# Shaping a nanobody against sulfite reductase

A tyrosine stands out on a strand of this target, sulfite reductase, offering a binder both a broad aromatic face and a hydroxyl group. Around it lie a second tyrosine, a glycine-rich loop and a helix bearing lysine and arginine.

Target sequence: MDKEELKKAIYQLIEQSAGKKKYKQADVIKHFRQQGIPDAETKAAIRELIDAGDLIYTYFGGSYIELGEKRKGA

Starting nanobody: QVQLVETGGGLVQPGGSLRLSCTASGFDFEDSIMTWYRQAPGKQRELVAVIGPGSGDINYTDSVRGRFTISRDNTKNMVYLQMNSLKPEDTAVYYCNVDDGDSWGQGTQVTVSS

Predicted starting complex, target first:
Amino acid sequence: MDKEELKKAIYQLIEQSAGKKKYKQADVIKHFRQQGIPDAETKAAIRELIDAGDLIYTYFGGSYIELGEKRKGA
Amino acid sequence: QVQLVETGGGLVQPGGSLRLSCTASGFDFEDSIMTWYRQAPGKQRELVAVIGPGSGDINYTDSVRGRFTISRDNTKNMVYLQMNSLKPEDTAVYYCNVDDGDSWGQGTQVTVSS
């Protein structure tokens, strides 16, 4: 799976679970590890999505990844 | 694979200060979310402070805001918790954690008592 495909899959995972389940970064990493994706690749892809504003971190009793608002530049 | 070692705990009087350290290995530290949790006897483990990847965003639980400061040193794979104006209610075992995963160290005991 190339980087852009991985980013889309991560975004889709978070989008499909919005309002149902909140994902911790460790949960996302584990999800793709079970599909054979190295942890470092998943983290790098998450970081790109966060930097682009597609995803955000939120902090309520723990840390979670949620949908963001897409931003120009970054 | 993930290894977390907390140090810096101790016995201190109310109003005192302590600095906790967390040494982390077995993962890509710079891209990780690092958190401090604490657990007092008979209570659930609770979030204290969080610092995002890189030079990342910082957040605190309300009860420690203004008294505690989380920081990270990505070159040494270290996370710190500077605790000032300590209260008896801060007595707990303190744990650091990575990406809010299920890997935990032994923790470091903080006791605030006169």
């Amino acid at each position: 799976m190339d980087k852009e495909e991985l980013k889309k899959a991560i975004y889709q995972l978070i989008e499909q679970s919005a309002g149902k389940k909140k994902y911790k970064q460790a949960d996302v990493i584990k999800h793709f590890r079970q599909q054979g994706i190295p942890d470092a690749e998943t983290k790098a892809a998450i970081r790109e999505l966060i930097d682009a504003g597609d995803l955000i971190y939120t902090y309520f009793g723990g840390s979670y990844i949620e949908l963001g608002e897409k931003r120009k530049g970054a | 694979q993930v290894q977390l070692v907390e140090t810096g705990g101790g016995l201190v009087q109310p109003g005192g200060s302590l600095r906790l350290s967390c040494t982390a290995s077995g993962f890509d530290f710079e891209d990780s979310i690092m958190t401090w949790y604490r657990q007092a006897p008979g209570k659930q483990r609770e979030l204290v402070a969080v610092i995002g990847p890189g030079s990342g965003d910082i957040n605190y639980t309300d009860s420690v805001r203004g008294r505690f400061t989380i920081s990270r040193d990505n070159t040494k794979n270290m996370v710190y918790l500077q605790m000032n104006s300590l209260k008896p209610e801060d007595t707990a075992v303190y744990y650091c954690n990575v990406d809010d995963g299920d890997s935990w160290g032994q923790g470091t005991q903080v006791t605030v008592s006169s």

Residues are numbered sequentially along each chain, without an antibody numbering scheme. All structures and effects on binding described here come from computation, not from experiment. Each candidate is built from, and compared with, the working design, meaning the most favorable one up to that point.

## Pro53 to Val

What happens when valine replaces Pro53 in the binder's CDR2? Predicted affinity decreases. Valine lies against the target's Arg47 and Tyr57 just as proline does, so the contacts do not explain the drop. Proline's ring may help by holding the loop in shape.

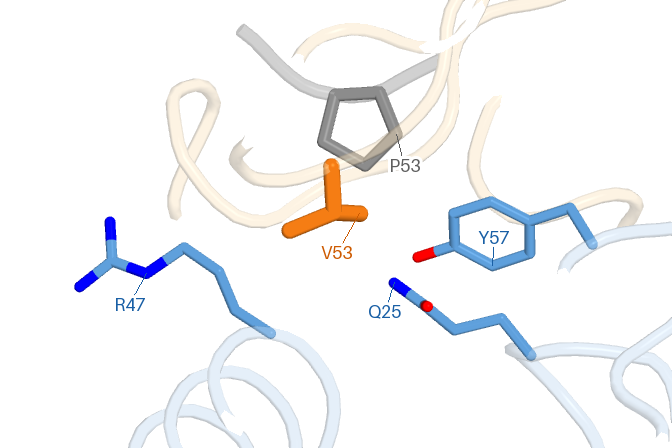
Pro53 to Val near target Gln25, Arg47 and Tyr57, with the old side chain in gray, the new one in orange and target residues in blue. These views use one predicted model apiece and draw its polar contacts as dashes; the text counts only contacts that most of the models share.

## Asp100 to Asn

How does an amide fare in place of the acid at CDR3 position 100? It lowers predicted affinity. Aspartate touches the target's Lys24 and hydrogen-bonds to both the backbone and side chain of Ser63. Asparagine keeps the Lys24 contact and the backbone bond but loses the side-chain bond. A negative charge may also suit the neighboring lysine better.

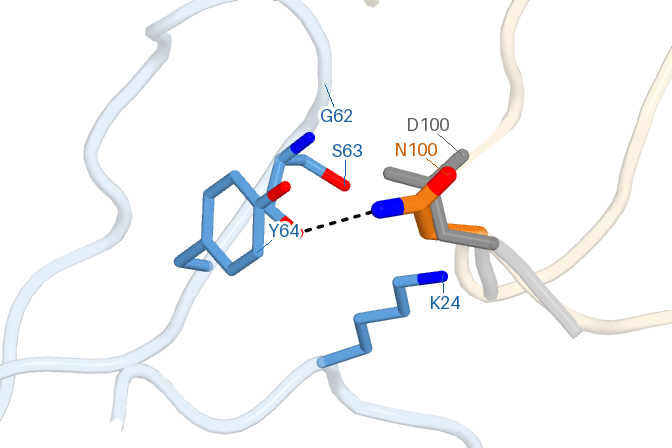
Asp100 to Asn beside target Lys24, Gly62 and Ser63.

## Ile33 to Met and Gly54 to Lys

What comes of pairing methionine in CDR1 with lysine in CDR2? Predicted affinity decreases. Met33 retains isoleucine's contacts with target Tyr57 and Ser63 but misses Gln25. Gly54 grazes target Arg47, whereas Lys54 finds no stable partner. The binder's Asp31 also loses its bonds to Gln25 and Arg47, and its Leu47 leaves target Gly61. Either replacement could be responsible.

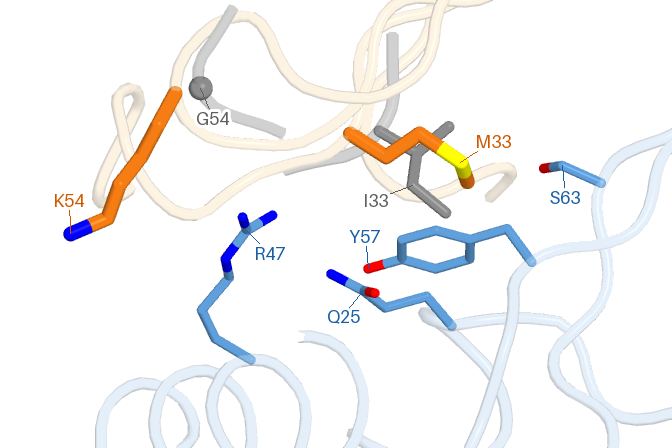
Ile33 to Met and Gly54 to Lys, with target Gln25, Arg47, Tyr57 and Ser63.

## Pro53 to Asp and Asp100 to Leu

And if CDR2 gains an acid while CDR3 loses one? Predicted affinity decreases sharply, and the binder cannot be reliably placed on the target. The pair removes the proline resting on target Arg47 and Tyr57, along with the carboxylate that bonds to Ser63. Their separate effects cannot be told apart.

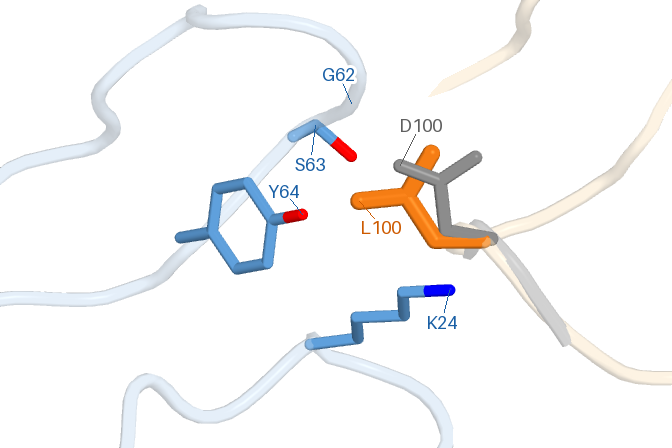
Asp100 to Leu, overlaid on the earlier design's pose, near target Lys24, Gly62 and Ser63.

## Asp28 to Thr

What does threonine do at position 28 of CDR1? Predicted affinity increases, and this candidate becomes the working design. Both the old and new residues only brush Ala40 and Lys43 on the target's helix, so the contacts offer no clear reason for the gain.

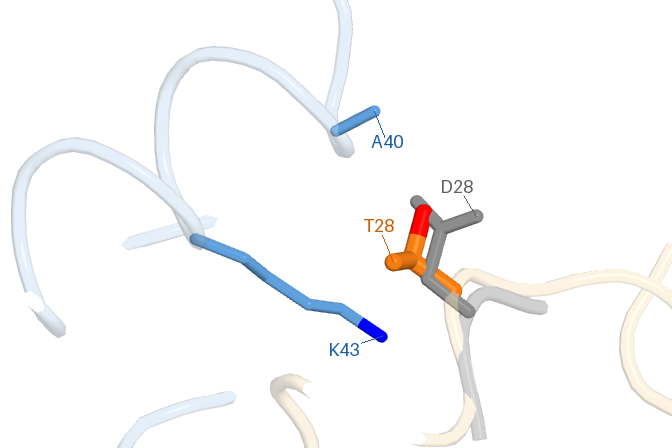
Asp28 to Thr beside target Ala40 and Lys43.

## Asp31 to His

Can histidine stand in for Asp31 of CDR1? The result is a large decrease in predicted affinity, with no dependable model of the complex. Aspartate rests against target Lys43, forms a salt bridge with Arg47 and hydrogen-bonds through its backbone to Gln25. Histidine lacks the negative charge that probably holds the loop to this basic patch.

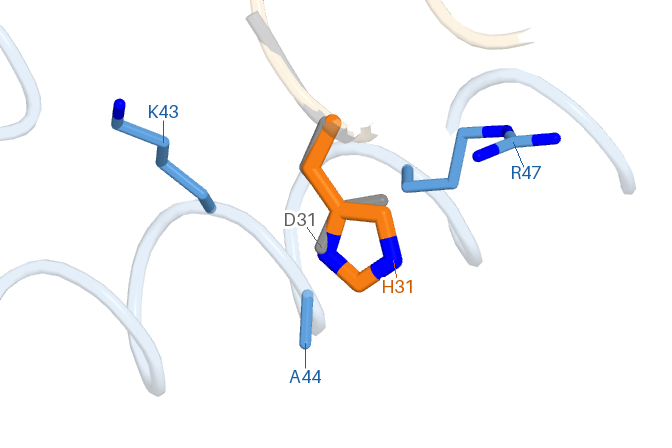
Asp31 to His, overlaid on the earlier design's pose, facing target Lys43, Ala44 and Arg47.

## Pro53 to Trp

What about a large aromatic ring at CDR2 position 53? Predicted affinity decreases. Tryptophan keeps proline's contacts with target Arg47 and Tyr57 and also reaches Ile50. Elsewhere, binder Leu47 gains Tyr59 but loses Gly61, Ile33 loses Ser63, and Asp31 loses its backbone bond to Gln25. The bulk seems to shift the binder, and as with valine, the loss of proline's rigidity may contribute.

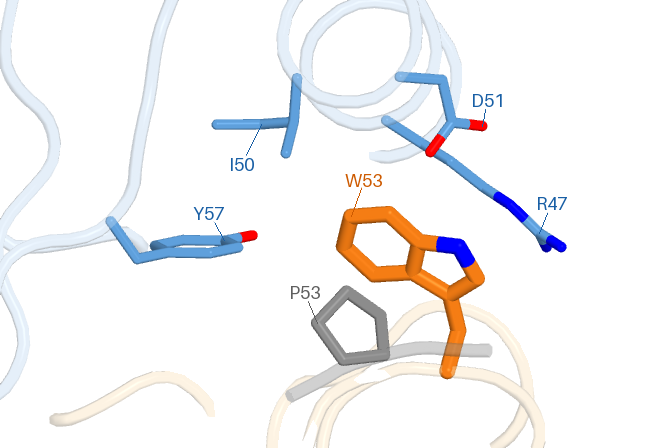
Pro53 to Trp among target Arg47, Ile50, Asp51 and Tyr57.

## Asp99 to Arg

How does reversing the charge at CDR3 position 99 play out? Predicted affinity decreases steeply, and the binding arrangement becomes uncertain. Asp99 fits against target Gln25, Ala26 and Ile29, hydrogen-bonds to Gln25, pairs backbones with Ala26 and forms a salt bridge with Lys43. Arginine is probably too long for this niche and would be repelled by the lysine.

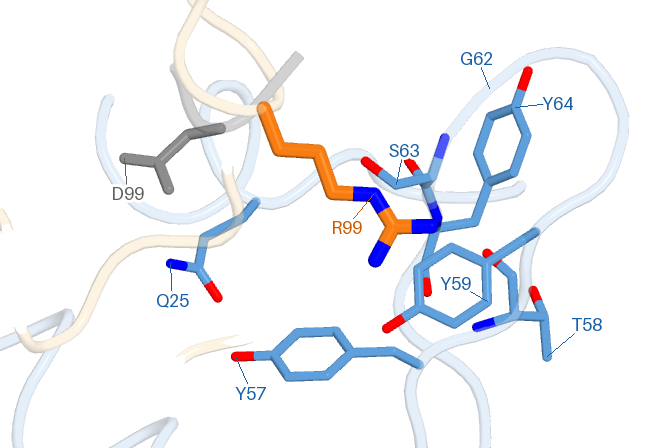
Asp99 to Arg, overlaid on the earlier design's pose, near target Gln25, Tyr57, Tyr59 and Ser63.

## Asp100 to Ala

What if CDR3's Asp100 is trimmed to alanine? Predicted affinity decreases. In the current working design, aspartate touches target Lys24 and hydrogen-bonds to the Ser63 backbone. Alanine touches both residues, but its methyl group cannot make the bond. Together with the asparagine result, this suggests that the carboxylate itself matters.

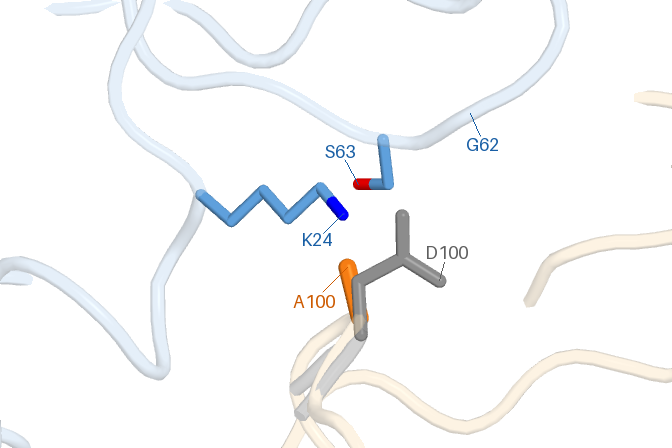
Asp100 to Ala beside target Lys24, Gly62 and Ser63.

## Asp99 to Leu

How does leucine compare with aspartate at CDR3 position 99? It brings a large decrease in predicted affinity and leaves the binder without a credible placement. Leucine branches like aspartate and might seem suited to target Ala26 and Ile29, but its side chain can bond to neither Gln25 nor Lys43. A similar shape appears insufficient.

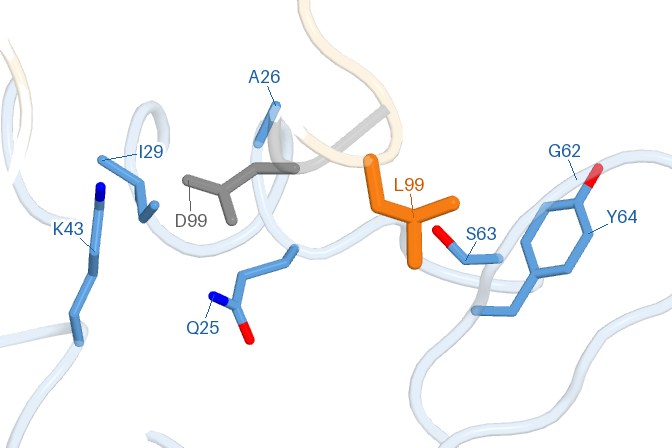
Asp99 to Leu, overlaid on the earlier design's pose, near target Gln25, Ala26, Ile29 and Lys43.

## Ile33 to Lys

What follows when Ile33 in CDR1 becomes lysine? Predicted affinity decreases greatly. Lysine still meets target Gln25 and Tyr57, and it turns the Ser63 contact into a hydrogen bond. However, binder Asp31 loses its backbone bond to Gln25, Leu47 leaves Gly61, and Asp99 no longer nestles against Ala26. Fitting a long, charged chain into a spot held by a compact hydrophobe probably unsettles its neighbors.

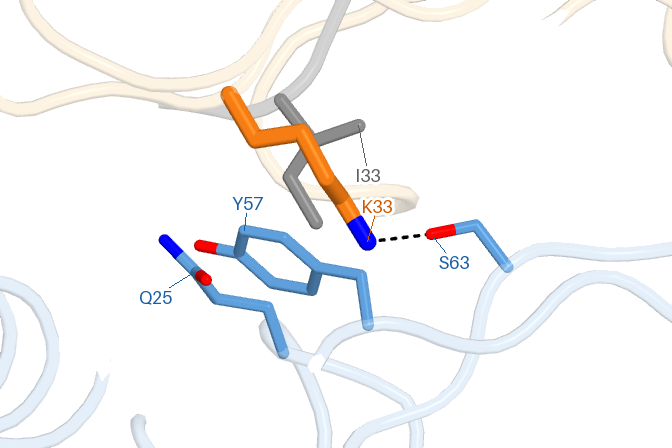
Ile33 to Lys among target Gln25, Tyr57 and Ser63.

## Gly54 to Gln

What is the effect of glutamine at CDR2 position 54? Predicted affinity decreases, even though glutamine makes fuller contact with target Arg47 than glycine does. The contacts leave this unexplained. Glycine allows backbone angles that other residues resist, and the turn after Pro53 may need them.

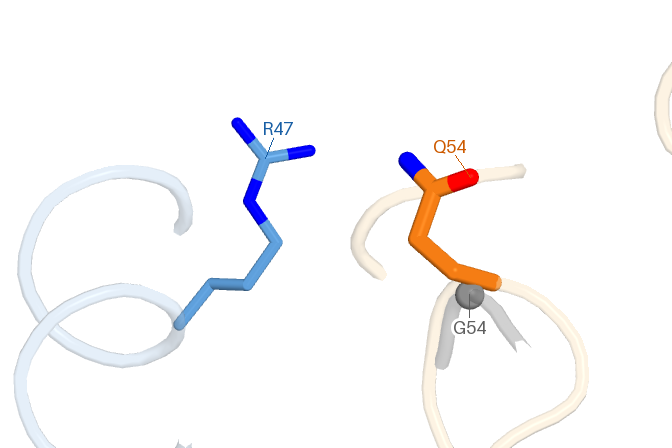
Gly54 to Gln next to target Arg47.

## Val50 to Ala

What happens when Val50 of CDR2 shrinks to alanine? Predicted affinity increases greatly, and the replacement joins Thr28 in the working design. Alanine still touches target Tyr59, while binder Ile33 gives up Ser63 and now meets Tyr59 too. The smaller side chain probably makes room for the tyrosine ring to settle against both binder residues.

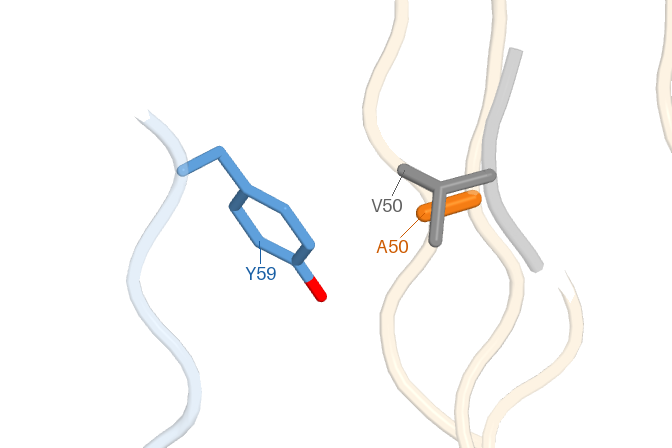
Val50 to Ala against target Tyr59.

## Asp31 to Asn

Can asparagine take the place of CDR1's Asp31? Predicted affinity decreases sharply, and no trustworthy complex emerges. Asparagine is nearly the same size as aspartate and can form hydrogen bonds, but it cannot make the salt bridge to target Arg47. With histidine faring similarly, charge is the likely requirement.

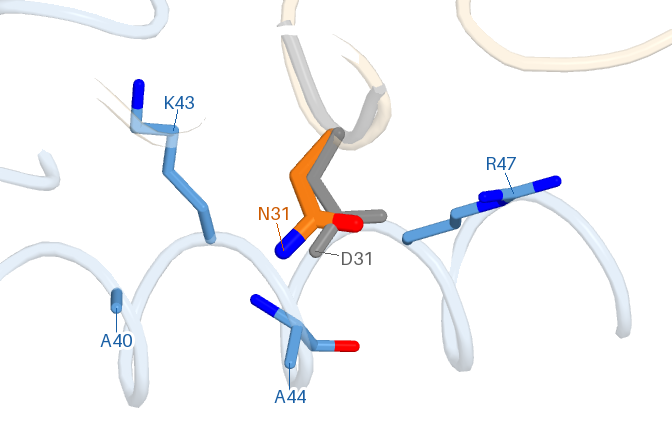
Asp31 to Asn, overlaid on the earlier design's pose, facing target Ala40, Lys43, Ala44 and Arg47.

## Asp99 to Tyr

How does tyrosine fare at CDR3 position 99? Again there is a large decrease in predicted affinity, with the binder's position unresolved. A hydroxyl on a bulky ring is unlikely to reproduce aspartate's close bonds to target Gln25 and Lys43. Basic, aliphatic and aromatic replacements all point to a need for a small acid here.

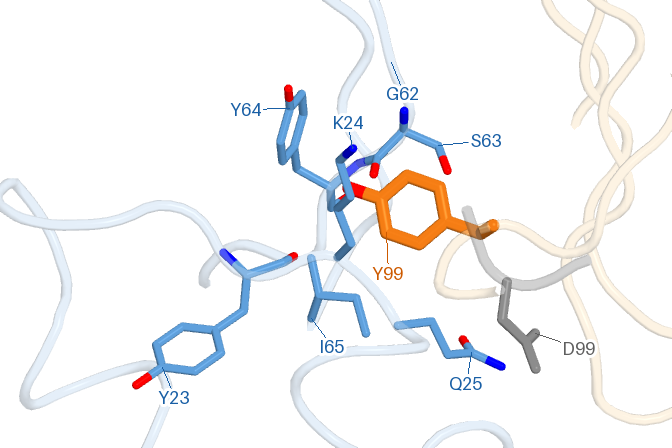
Asp99 to Tyr, overlaid on the earlier design's pose, near target Lys24, Gln25, Ser63 and Tyr64.

## Ser32 to Trp

What does tryptophan do in place of Ser32 in CDR1? Predicted affinity decreases steeply, and the modelled binding mode is no longer reliable. Serine's small hydroxyl group hydrogen-bonds to target Lys43. Tryptophan would give up that bond and probably crowd the surrounding interface.

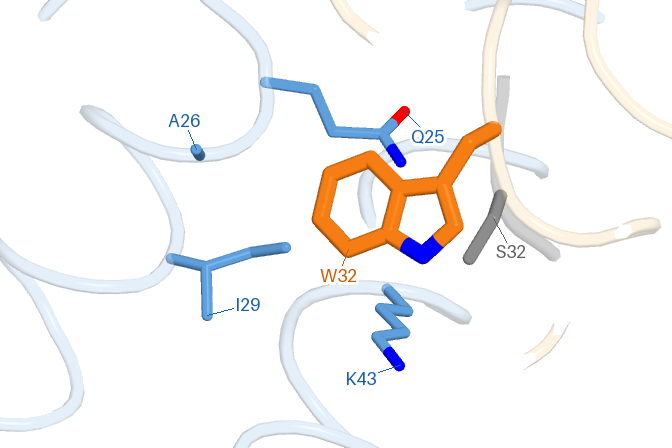
Ser32 to Trp near target Gln25, Ala26, Ile29 and Lys43.

## Phe27 to Asn and Gly52 to Glu

What results from asparagine in CDR1 together with glutamate in CDR2? Predicted affinity increases, and both enter the working design. Neither original residue has a lasting contact with the target. Asn27 only skims target Lys43, while Glu52 lies along Tyr57 and hydrogen-bonds to Tyr59. Binder Ile33 loses its contact with Gln25. Glutamate's engagement of the tyrosines is a plausible explanation, but neither replacement is tested alone, so the credit stays with the pair.

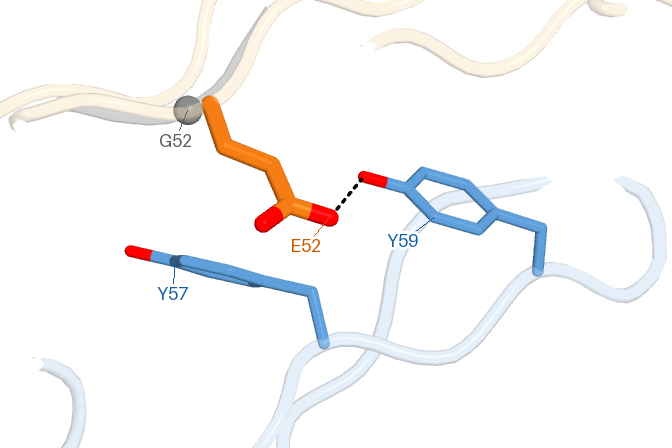
Gly52 to Glu beside target Tyr57 and Tyr59.

## Ala50 to Ile and Gly54 to Asp

What if CDR2 takes isoleucine at 50 and aspartate at 54? Predicted affinity decreases greatly. Ile50 touches target Tyr59 as alanine does, but binder Ile33 loses its contact with that ring. Asp54 turns glycine's glancing contact with target Arg47 into a salt bridge, which does not rescue the pair. Crowding at 50 and the loss of glycine at 54 both fit earlier results, though their shares are unknown.

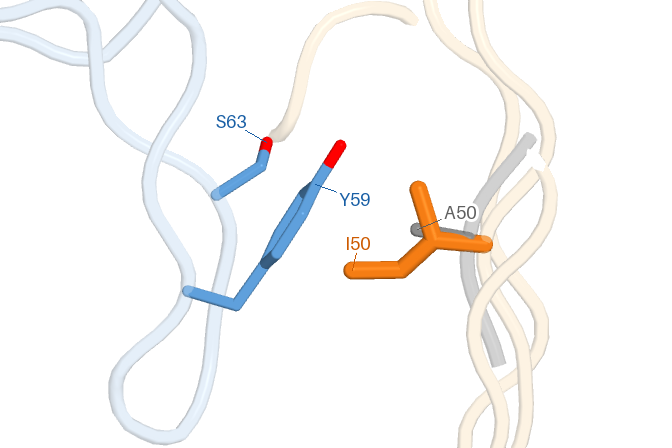
Ala50 to Ile near target Tyr59 and Ser63.

## Ser32 to Asp

How does an acid fare at CDR1 position 32? Predicted affinity is essentially unchanged, and the working design keeps serine. Aspartate rests against target Lys43 and swaps serine's hydrogen bond for a salt bridge. The cost of shedding water from a charged group, or repulsion from the binder's nearby Asp31 and Asp99, may offset the attraction.

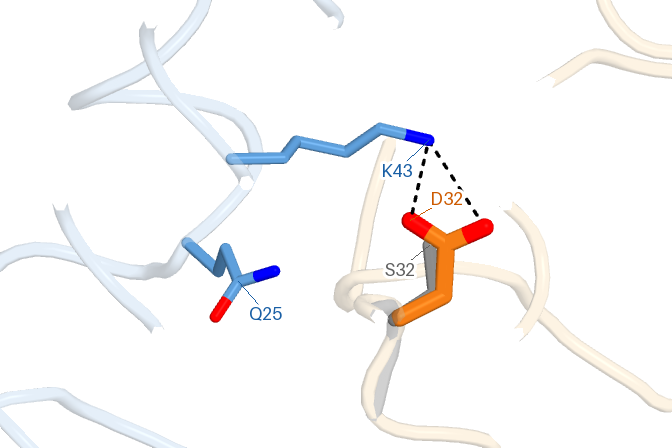
Ser32 to Asp near target Gln25 and Lys43.

## The final design and what the target wants

The best design overall carries Phe27 to Asn, Asp28 to Thr, Val50 to Ala and Gly52 to Glu. Its predicted affinity is far higher than that of the starting nanobody, and its interface is modelled with confidence.

Final sequence: QVQLVETGGGLVQPGGSLRLSCTASGNTFEDSIMTWYRQAPGKQRELVAAIEPGSGDINYTDSVRGRFTISRDNTKNMVYLQMNSLKPEDTAVYYCNVDDGDSWGQGTQVTVSS

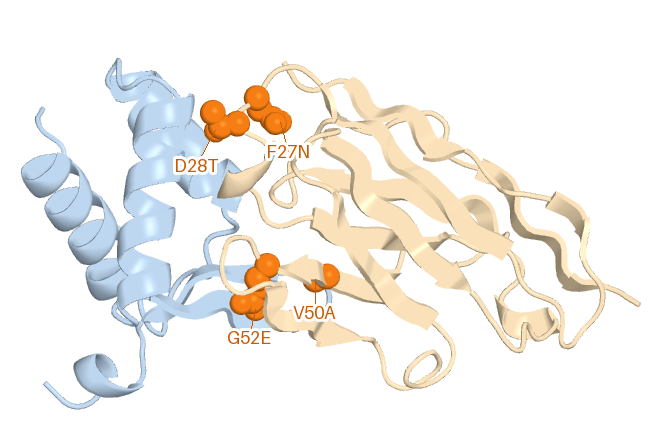
The final complex, with the target in pale blue, the binder in pale orange and the side chains that differ from the start as orange spheres.

The predictions favor small acids at binder positions 31, 99 and 100. In the final model, Asp31 forms a salt bridge with target Arg47, and Asp100 touches Lys24 and bonds to Ser63. Asp99 bonds to Gln25 and Ala26, although its earlier salt bridge to Lys43 is absent. That lysine now hydrogen-bonds to Ser32 and to Thr28, which also contacts target Ala40. Position 32 accepts a small polar side chain, either serine or aspartate.

Around the target's Tyr57 and Tyr59, the predictions favor a close fit, with hydrophobic Ile33, small Ala50 and rigid Pro53 followed by Gly54. The binder's Asn59 and framework Leu47 also meet Tyr59, and the leucine covers target Gly61 and Gly62. Glu52 adds a hydrogen bond to Tyr59, though it is favored only as tested, alongside Asn27.

The computed results argue against removing the acids at 31, 99 and 100, adding bulk at 32 or 50, putting lysine at 33, or replacing Pro53 or Gly54. A new contact is no guarantee of higher predicted affinity here, especially when it comes at the expense of those around it.